A tryptophan in a helix near the target's C-terminus marks one side of a largely hydrophobic site, which it shares with phenylalanine, methionine and isoleucine side chains. The target is a dinitrogenase iron-molybdenum cofactor biosynthesis domain-containing protein from Bacillota, and its partner was a 64-residue helical minibinder. All structures and binding outcomes described here were computed, not measured.

Target sequence: MIKVAFCSEDMQHVDAHFALSSNIVIYEFLPASFHRVKTKSFKSQTGQETETINERRLAERIEAIQDCDILYCSQIGSPAAARLINHNIFPMQTKENLLIEEAACRLQRMFHKNPPHWLENKFQRGGA

Starting binder: SKEYEKYYSKKEINELYEAIKVIFAKSEDDKEEILEIVEEVIKGGNKKILKFTIEFGQTFKDFL

This is the structural model for those sequences.
């Protein structure tokens, strides 16, 4: 199976910055279906921003998605993006106010037609 | 000049650059940001990840 994490404030749109997102919604993709399997929520940012607080915020989000294959967000900083890529988590960014369900439908269609080779085995595994 | 360019061809670096641009919905106006990501991926030193990233960008180009 393939796991995709979506950064969202309203849990309906891909509308949040990875490092600041209030919610990360995780979907599981199988040949016949996809569905939401988990939601991770994070504390509201309060007080003064420091380098240490920003790094802890990023680390907790990376840990929350460490078993995911793809992260879909509205914004991600270059250092965070590179860290994800180096852990085999591939970030995608959208400038649209994209519905999570629409993004999932597009991904499901891609996984059926022409998946990247390294995802193909994960997609078929759930169906045997 | 950057030492990492000794280990990756110009073609590989350019392909990675284009994949990052597609994946992050960036334009040439964001060249410096794209290059920052490219540099950090290259510093990671894993050619499999570079290949996977290039394939990812190429695959999703037609669906985005």

In the starting model, binder helix 4 lay across target F90, M92, M110 and the tryptophan, W118. Helix 3 met target S78 through N86, and the end of helix 2 reached target Q93. Each variant was compared with its parent, the best design up to that point.

## Variant 1: F60L

F60L gave no appreciable change in predicted binding. In helix 4, the phenylalanine had rested against target M92; leucine kept that contact and also reached M110. An aromatic ring therefore seemed dispensable beside these flexible methionines. The parent was retained.

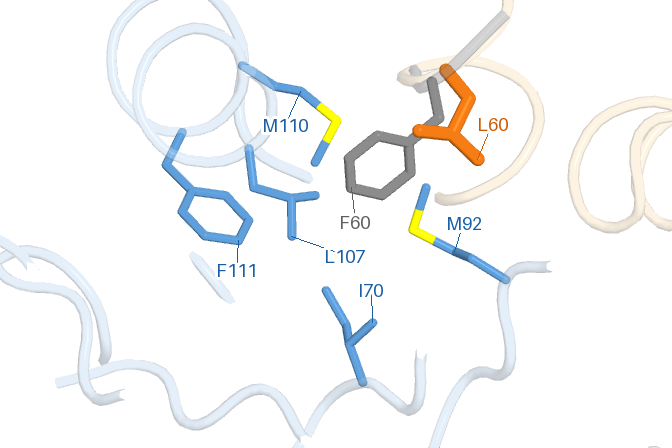
F60L, with the old side chain in gray, the new one in orange, and target residues including M92 and M110 in blue. Here and below, any dashes link polar atoms that lie close in one sampled model; the text follows the consensus of the predictions, so the two can differ.

## Variant 2: I23W

The binder carrying I23W was predicted to underperform its parent. This helix 2 position kept its main-chain hydrogen bond with target Q93, and tryptophan added packing against I85, F90 and P91. The added contacts did not explain the loss, although so large a ring may have been awkward to accommodate. I23 stayed.

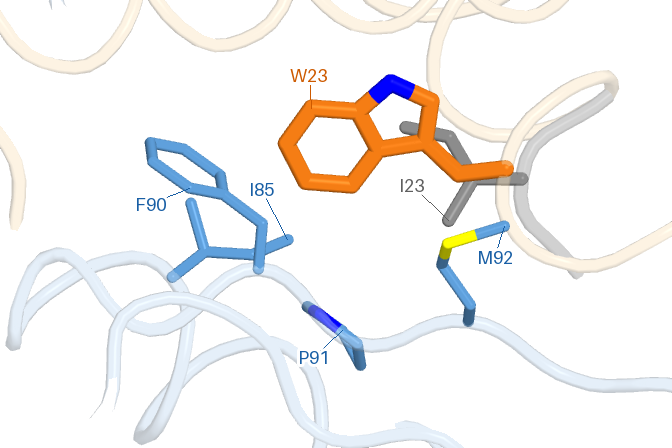
I23W beside target I85, F90, P91 and M92.

## Variant 3: F60N

F60N was expected to impair binding. Asparagine lost the contact with target M92 and only grazed M110. Since leucine had been tolerated, the likely cause was a short, polar side chain leaving a nonpolar surface poorly covered. The mutation was dropped.

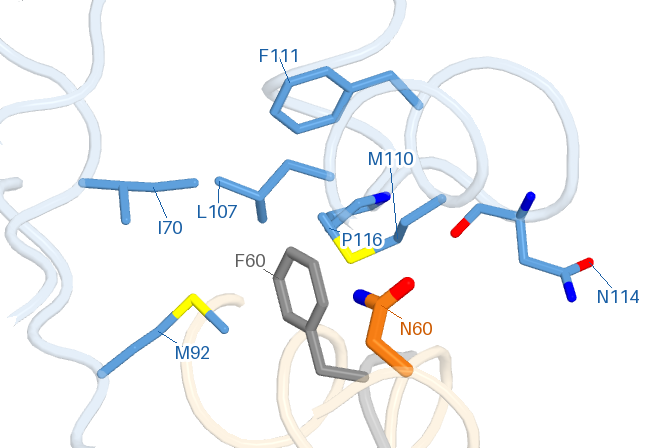
F60N among target residues including M92, M110 and F111.

## Variant 4: F52K and F60I

After F52K and F60I, both in helix 4, the binder showed a large gain in computed affinity. Lysine preserved the packing against target F90 and W118 and added a hydrogen bond to N88, while isoleucine maintained the contact with M92. Binder E36 also settled against target S78.

Lysine plausibly suited this spot because its methylene groups can lie along aromatic rings while its amino group reaches a polar partner. Neither mutation was tested alone, so the credit could not be divided. The double mutant became the parent.

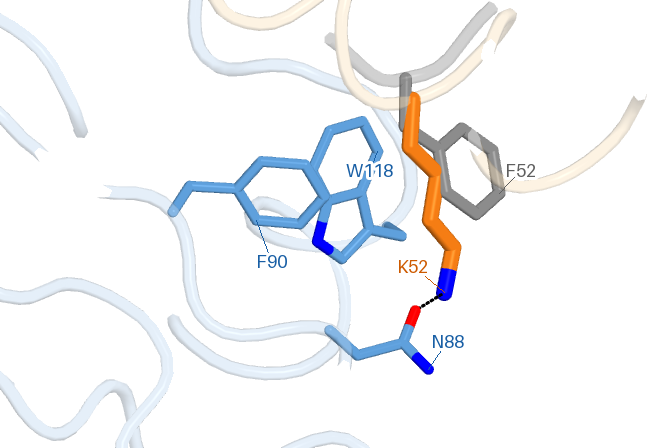
F52K with target N88, F90 and W118.

## Variant 5: I49Y and K52T

With I49Y and K52T, the design ended up binding far worse in the prediction. In helix 4, Y49 traded contacts with target I85 and N86 for one with N88. T52 still touched target W118 but lost F90 and the hydrogen bond to N88. Helix 3 also gave up the packing of E36 against target S78 and the hydrogen bond from E40 to target N86. Either mutation could have been responsible, and both were discarded.

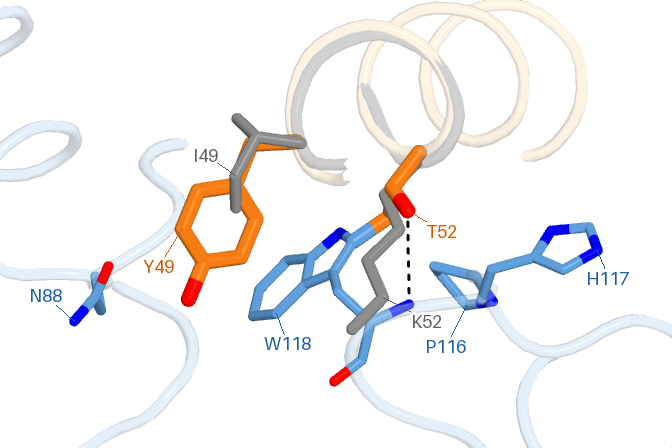
I49Y and K52T near target N88, P116, H117 and W118, with the old binder superimposed on the new pose.

## Variant 6: F56V

F56V lowered the modelled affinity. From the middle of helix 4, phenylalanine had spanned target I70, F90 and M92. Valine touched F90 and W118 but no longer reached I70 or M92, suggesting that this position needed size as well as hydrophobicity. F56 was kept.

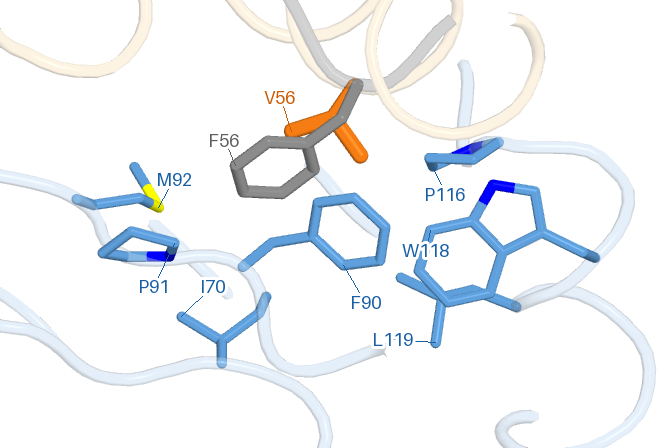
F56V facing target residues including I70, F90, M92 and W118.

## Variant 7: K52D

K52D made a worse binder by prediction. Aspartate remained against target F90 and W118 and gained a backbone hydrogen bond to W118, but the bond to N88 disappeared. New helix 3 contacts with target S78 and A82 did not compensate. A short carboxylate was probably a poor neighbor for the aromatic rings, and lysine was retained.

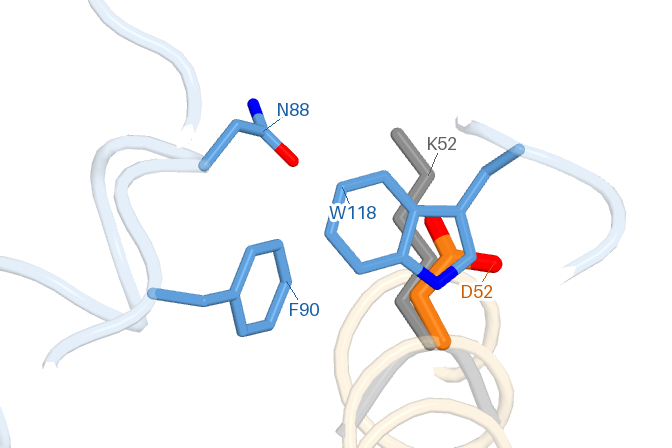
K52D beside target N88, F90 and W118.

## Variant 8: T53F

The binder carrying T53F outperformed its parent in predicted binding. Threonine, in helix 4, had scarcely reached target I85 and F90, whereas phenylalanine packed against both. Binder I23, F24 and I49 gained contacts with target M92, Q93 and F90, respectively. Better nonpolar coverage apparently outweighed the loss of hydrogen bonds from binder E40 and K52 to target N86 and N88. This variant became the parent.

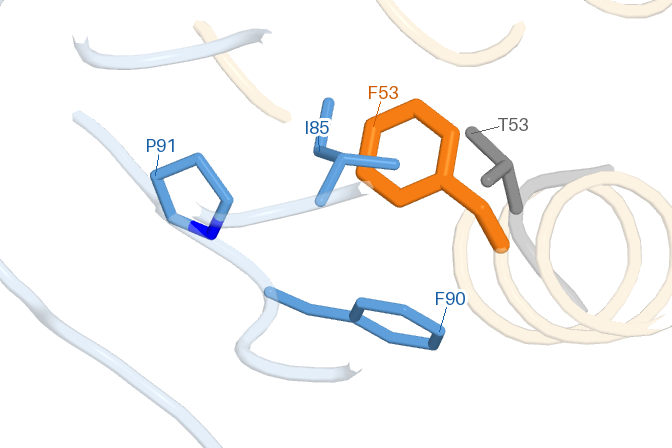
T53F with target I85, F90 and P91.

## Variant 9: K52E

K52E was predicted to impair binding. Glutamate packed against target F90 and W118, as lysine had, and added a backbone hydrogen bond to W118. Meanwhile, binder E55 lost its hydrogen bond to that tryptophan, and binder F56 exchanged target L119 for W118. This parent's model already lacked the bond to N88, so the charge reversal or these neighboring changes were likelier causes. The parent stood.

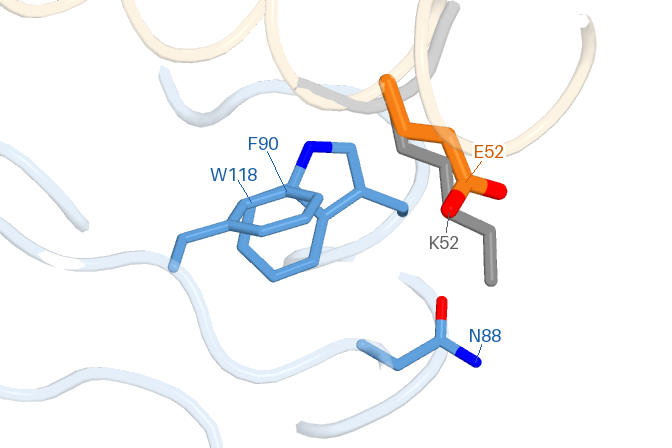
K52E next to target N88, F90 and W118.

## Variant 10: F24L

After F24L, the binder showed a gain in computed affinity. At the end of helix 2, leucine gave up target I76 and A81, kept P91 and Q93, and added M92 and a backbone hydrogen bond to Q93. Binder A25 and I37 gained packing against target K95 and A82, and E40 recovered its bond to target N86. The smaller side chain may have let the backbone seat more closely. F24L was carried forward.

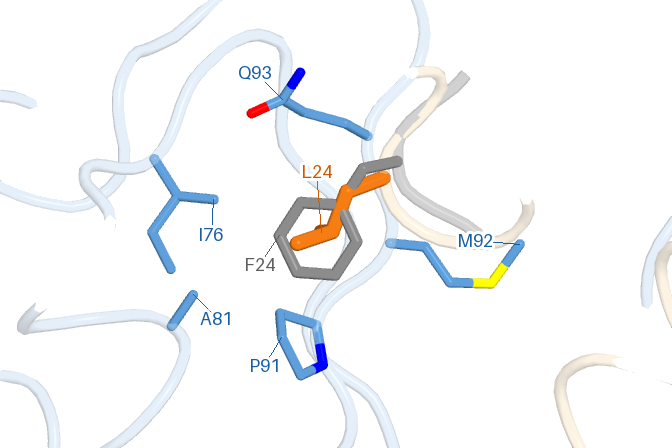
F24L among target I76, A81, P91, M92 and Q93.

## Variant 11: T59S

As for T59S, predicted binding ended up about where it had been. In helix 4, serine kept target M110 and exchanged P116 for N114, hydrogen bonding to its backbone. Binder F63 also reached N114. The new interactions may have balanced the lost packing, and T59 remained.

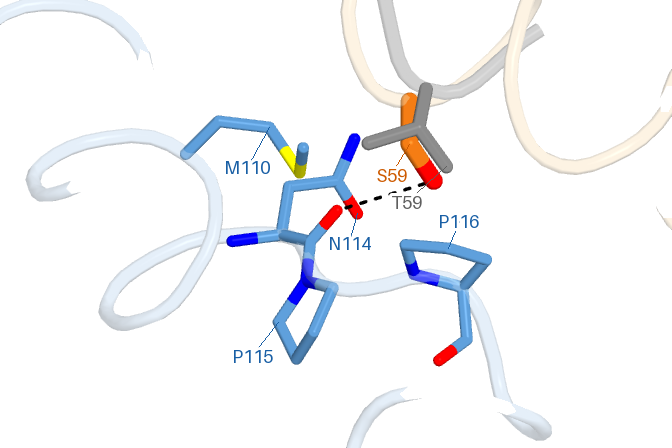
T59S beside target M110, N114, P115 and P116.

## Variant 12: I23L

I23L left the modelled affinity essentially unchanged. Both isomers touched target M92 and preserved the main-chain hydrogen bond with Q93, an interaction that uses no side-chain atoms. An extra contact between binder L64 and target M92 brought no evident benefit, so the parent was kept.

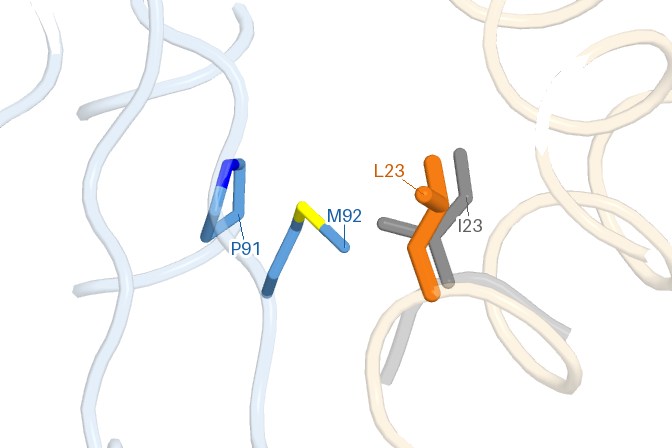
I23L with target P91 and M92.

## Variant 13: F53T

F53T produced no clear change in predicted binding. Threonine kept target F90 but lost I85, and binder residues 23 to 25 lost interactions with target Q93, M92 and K95. The contacts did not explain why reversing a favorable mutation cost so little. The parent now contained L24, so the value of F53 may have depended on its background. F53 stayed.

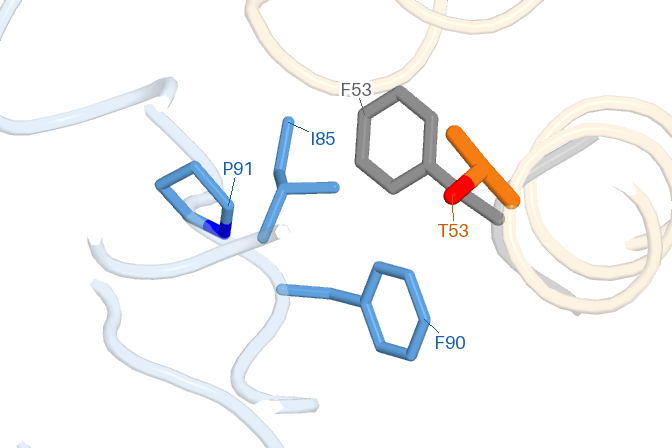
F53T near target I85, F90 and P91.

## Variant 14: T59R

The binder carrying T59R matched its parent in computed binding. Arginine left target M110, packed against N114 and P116, and formed hydrogen bonds with N114, H117 and the backbone of P115. Such bonds compete with water, which may be why they yielded no net gain. The mutation was not adopted.

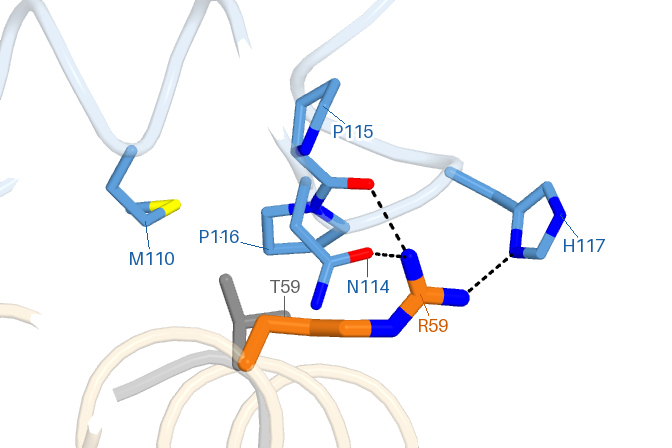
T59R with target M110, N114, P115, P116 and H117.

## Variant 15: K52I and I60V

Together, K52I and I60V were expected to impair binding. I52 still lay against target F90 and W118 but could not make the hydrogen bond to N88, which had returned in this parent. V60 kept target M110 and lost M92. Binder I49 and F63 also lost touch with target N88 and K113. Either shortened side chain could have contributed, and neither was kept.

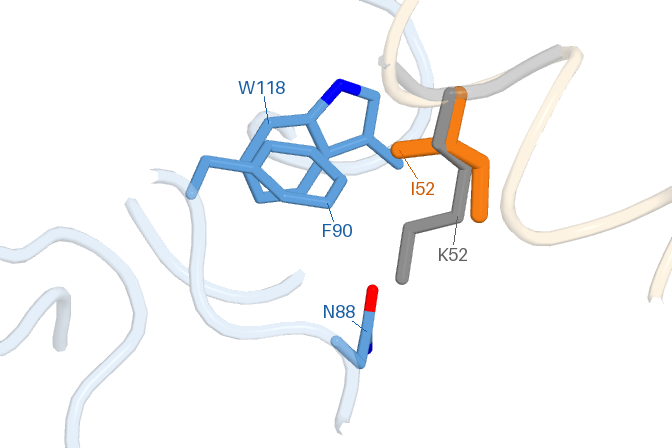
K52I beside target N88, F90 and W118.

## Variant 16: K52L

K52L lowered the predicted affinity. Leucine preserved the packing against target F90 and W118 and gained a backbone hydrogen bond to W118, but forfeited the bond to N88. Nonpolar contact alone apparently could not replace lysine's reach and charged tip. The parent was retained.

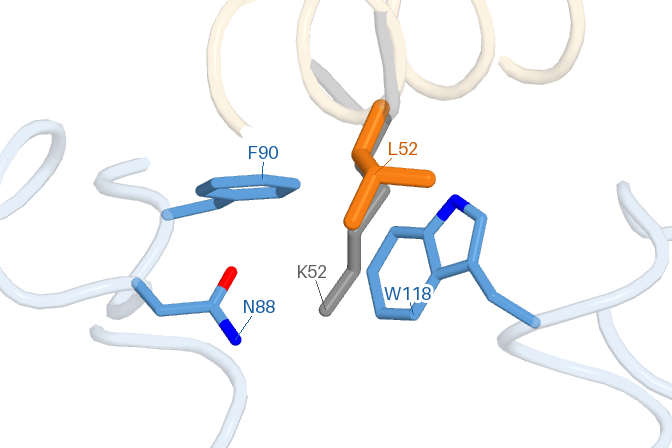
K52L alongside target N88, F90 and W118.

## What the target favored

The best design was variant 10, which carried F24L, F52K, T53F and F60I. It was predicted to bind far better than the starting binder, and its interface was modelled with confidence.

Final binder: SKEYEKYYSKKEINELYEAIKVILAKSEDDKEEILEIVEEVIKGGNKKILKKFIEFGQTIKDFL

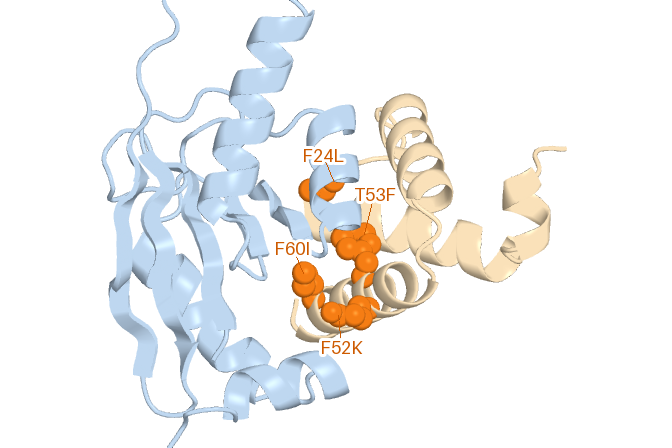
The final complex, with the target in pale blue, the binder in pale orange, and side chains that differ from the start as orange spheres.

The predictions favored a mostly hydrophobic face on binder helix 4: a large ring at position 56 over target I70, F90 and M92, and a nonpolar residue such as isoleucine at 60 against M92 and M110. Position 52 fared best with lysine, which could lie along target F90 and W118 and reach N88. Phenylalanine at 53 helped in one background but was dispensable in another, and position 59 accepted threonine, serine or arginine. In helix 2, isoleucine or leucine at 23 and leucine at 24 suited the backbone hydrogen bonding to target Q93.

The predictions disfavored tryptophan at binder position 23, valine at 56, asparagine at 60, and acidic residues or leucine at 52, as well as the pairs I49Y with K52T and K52I with I60V.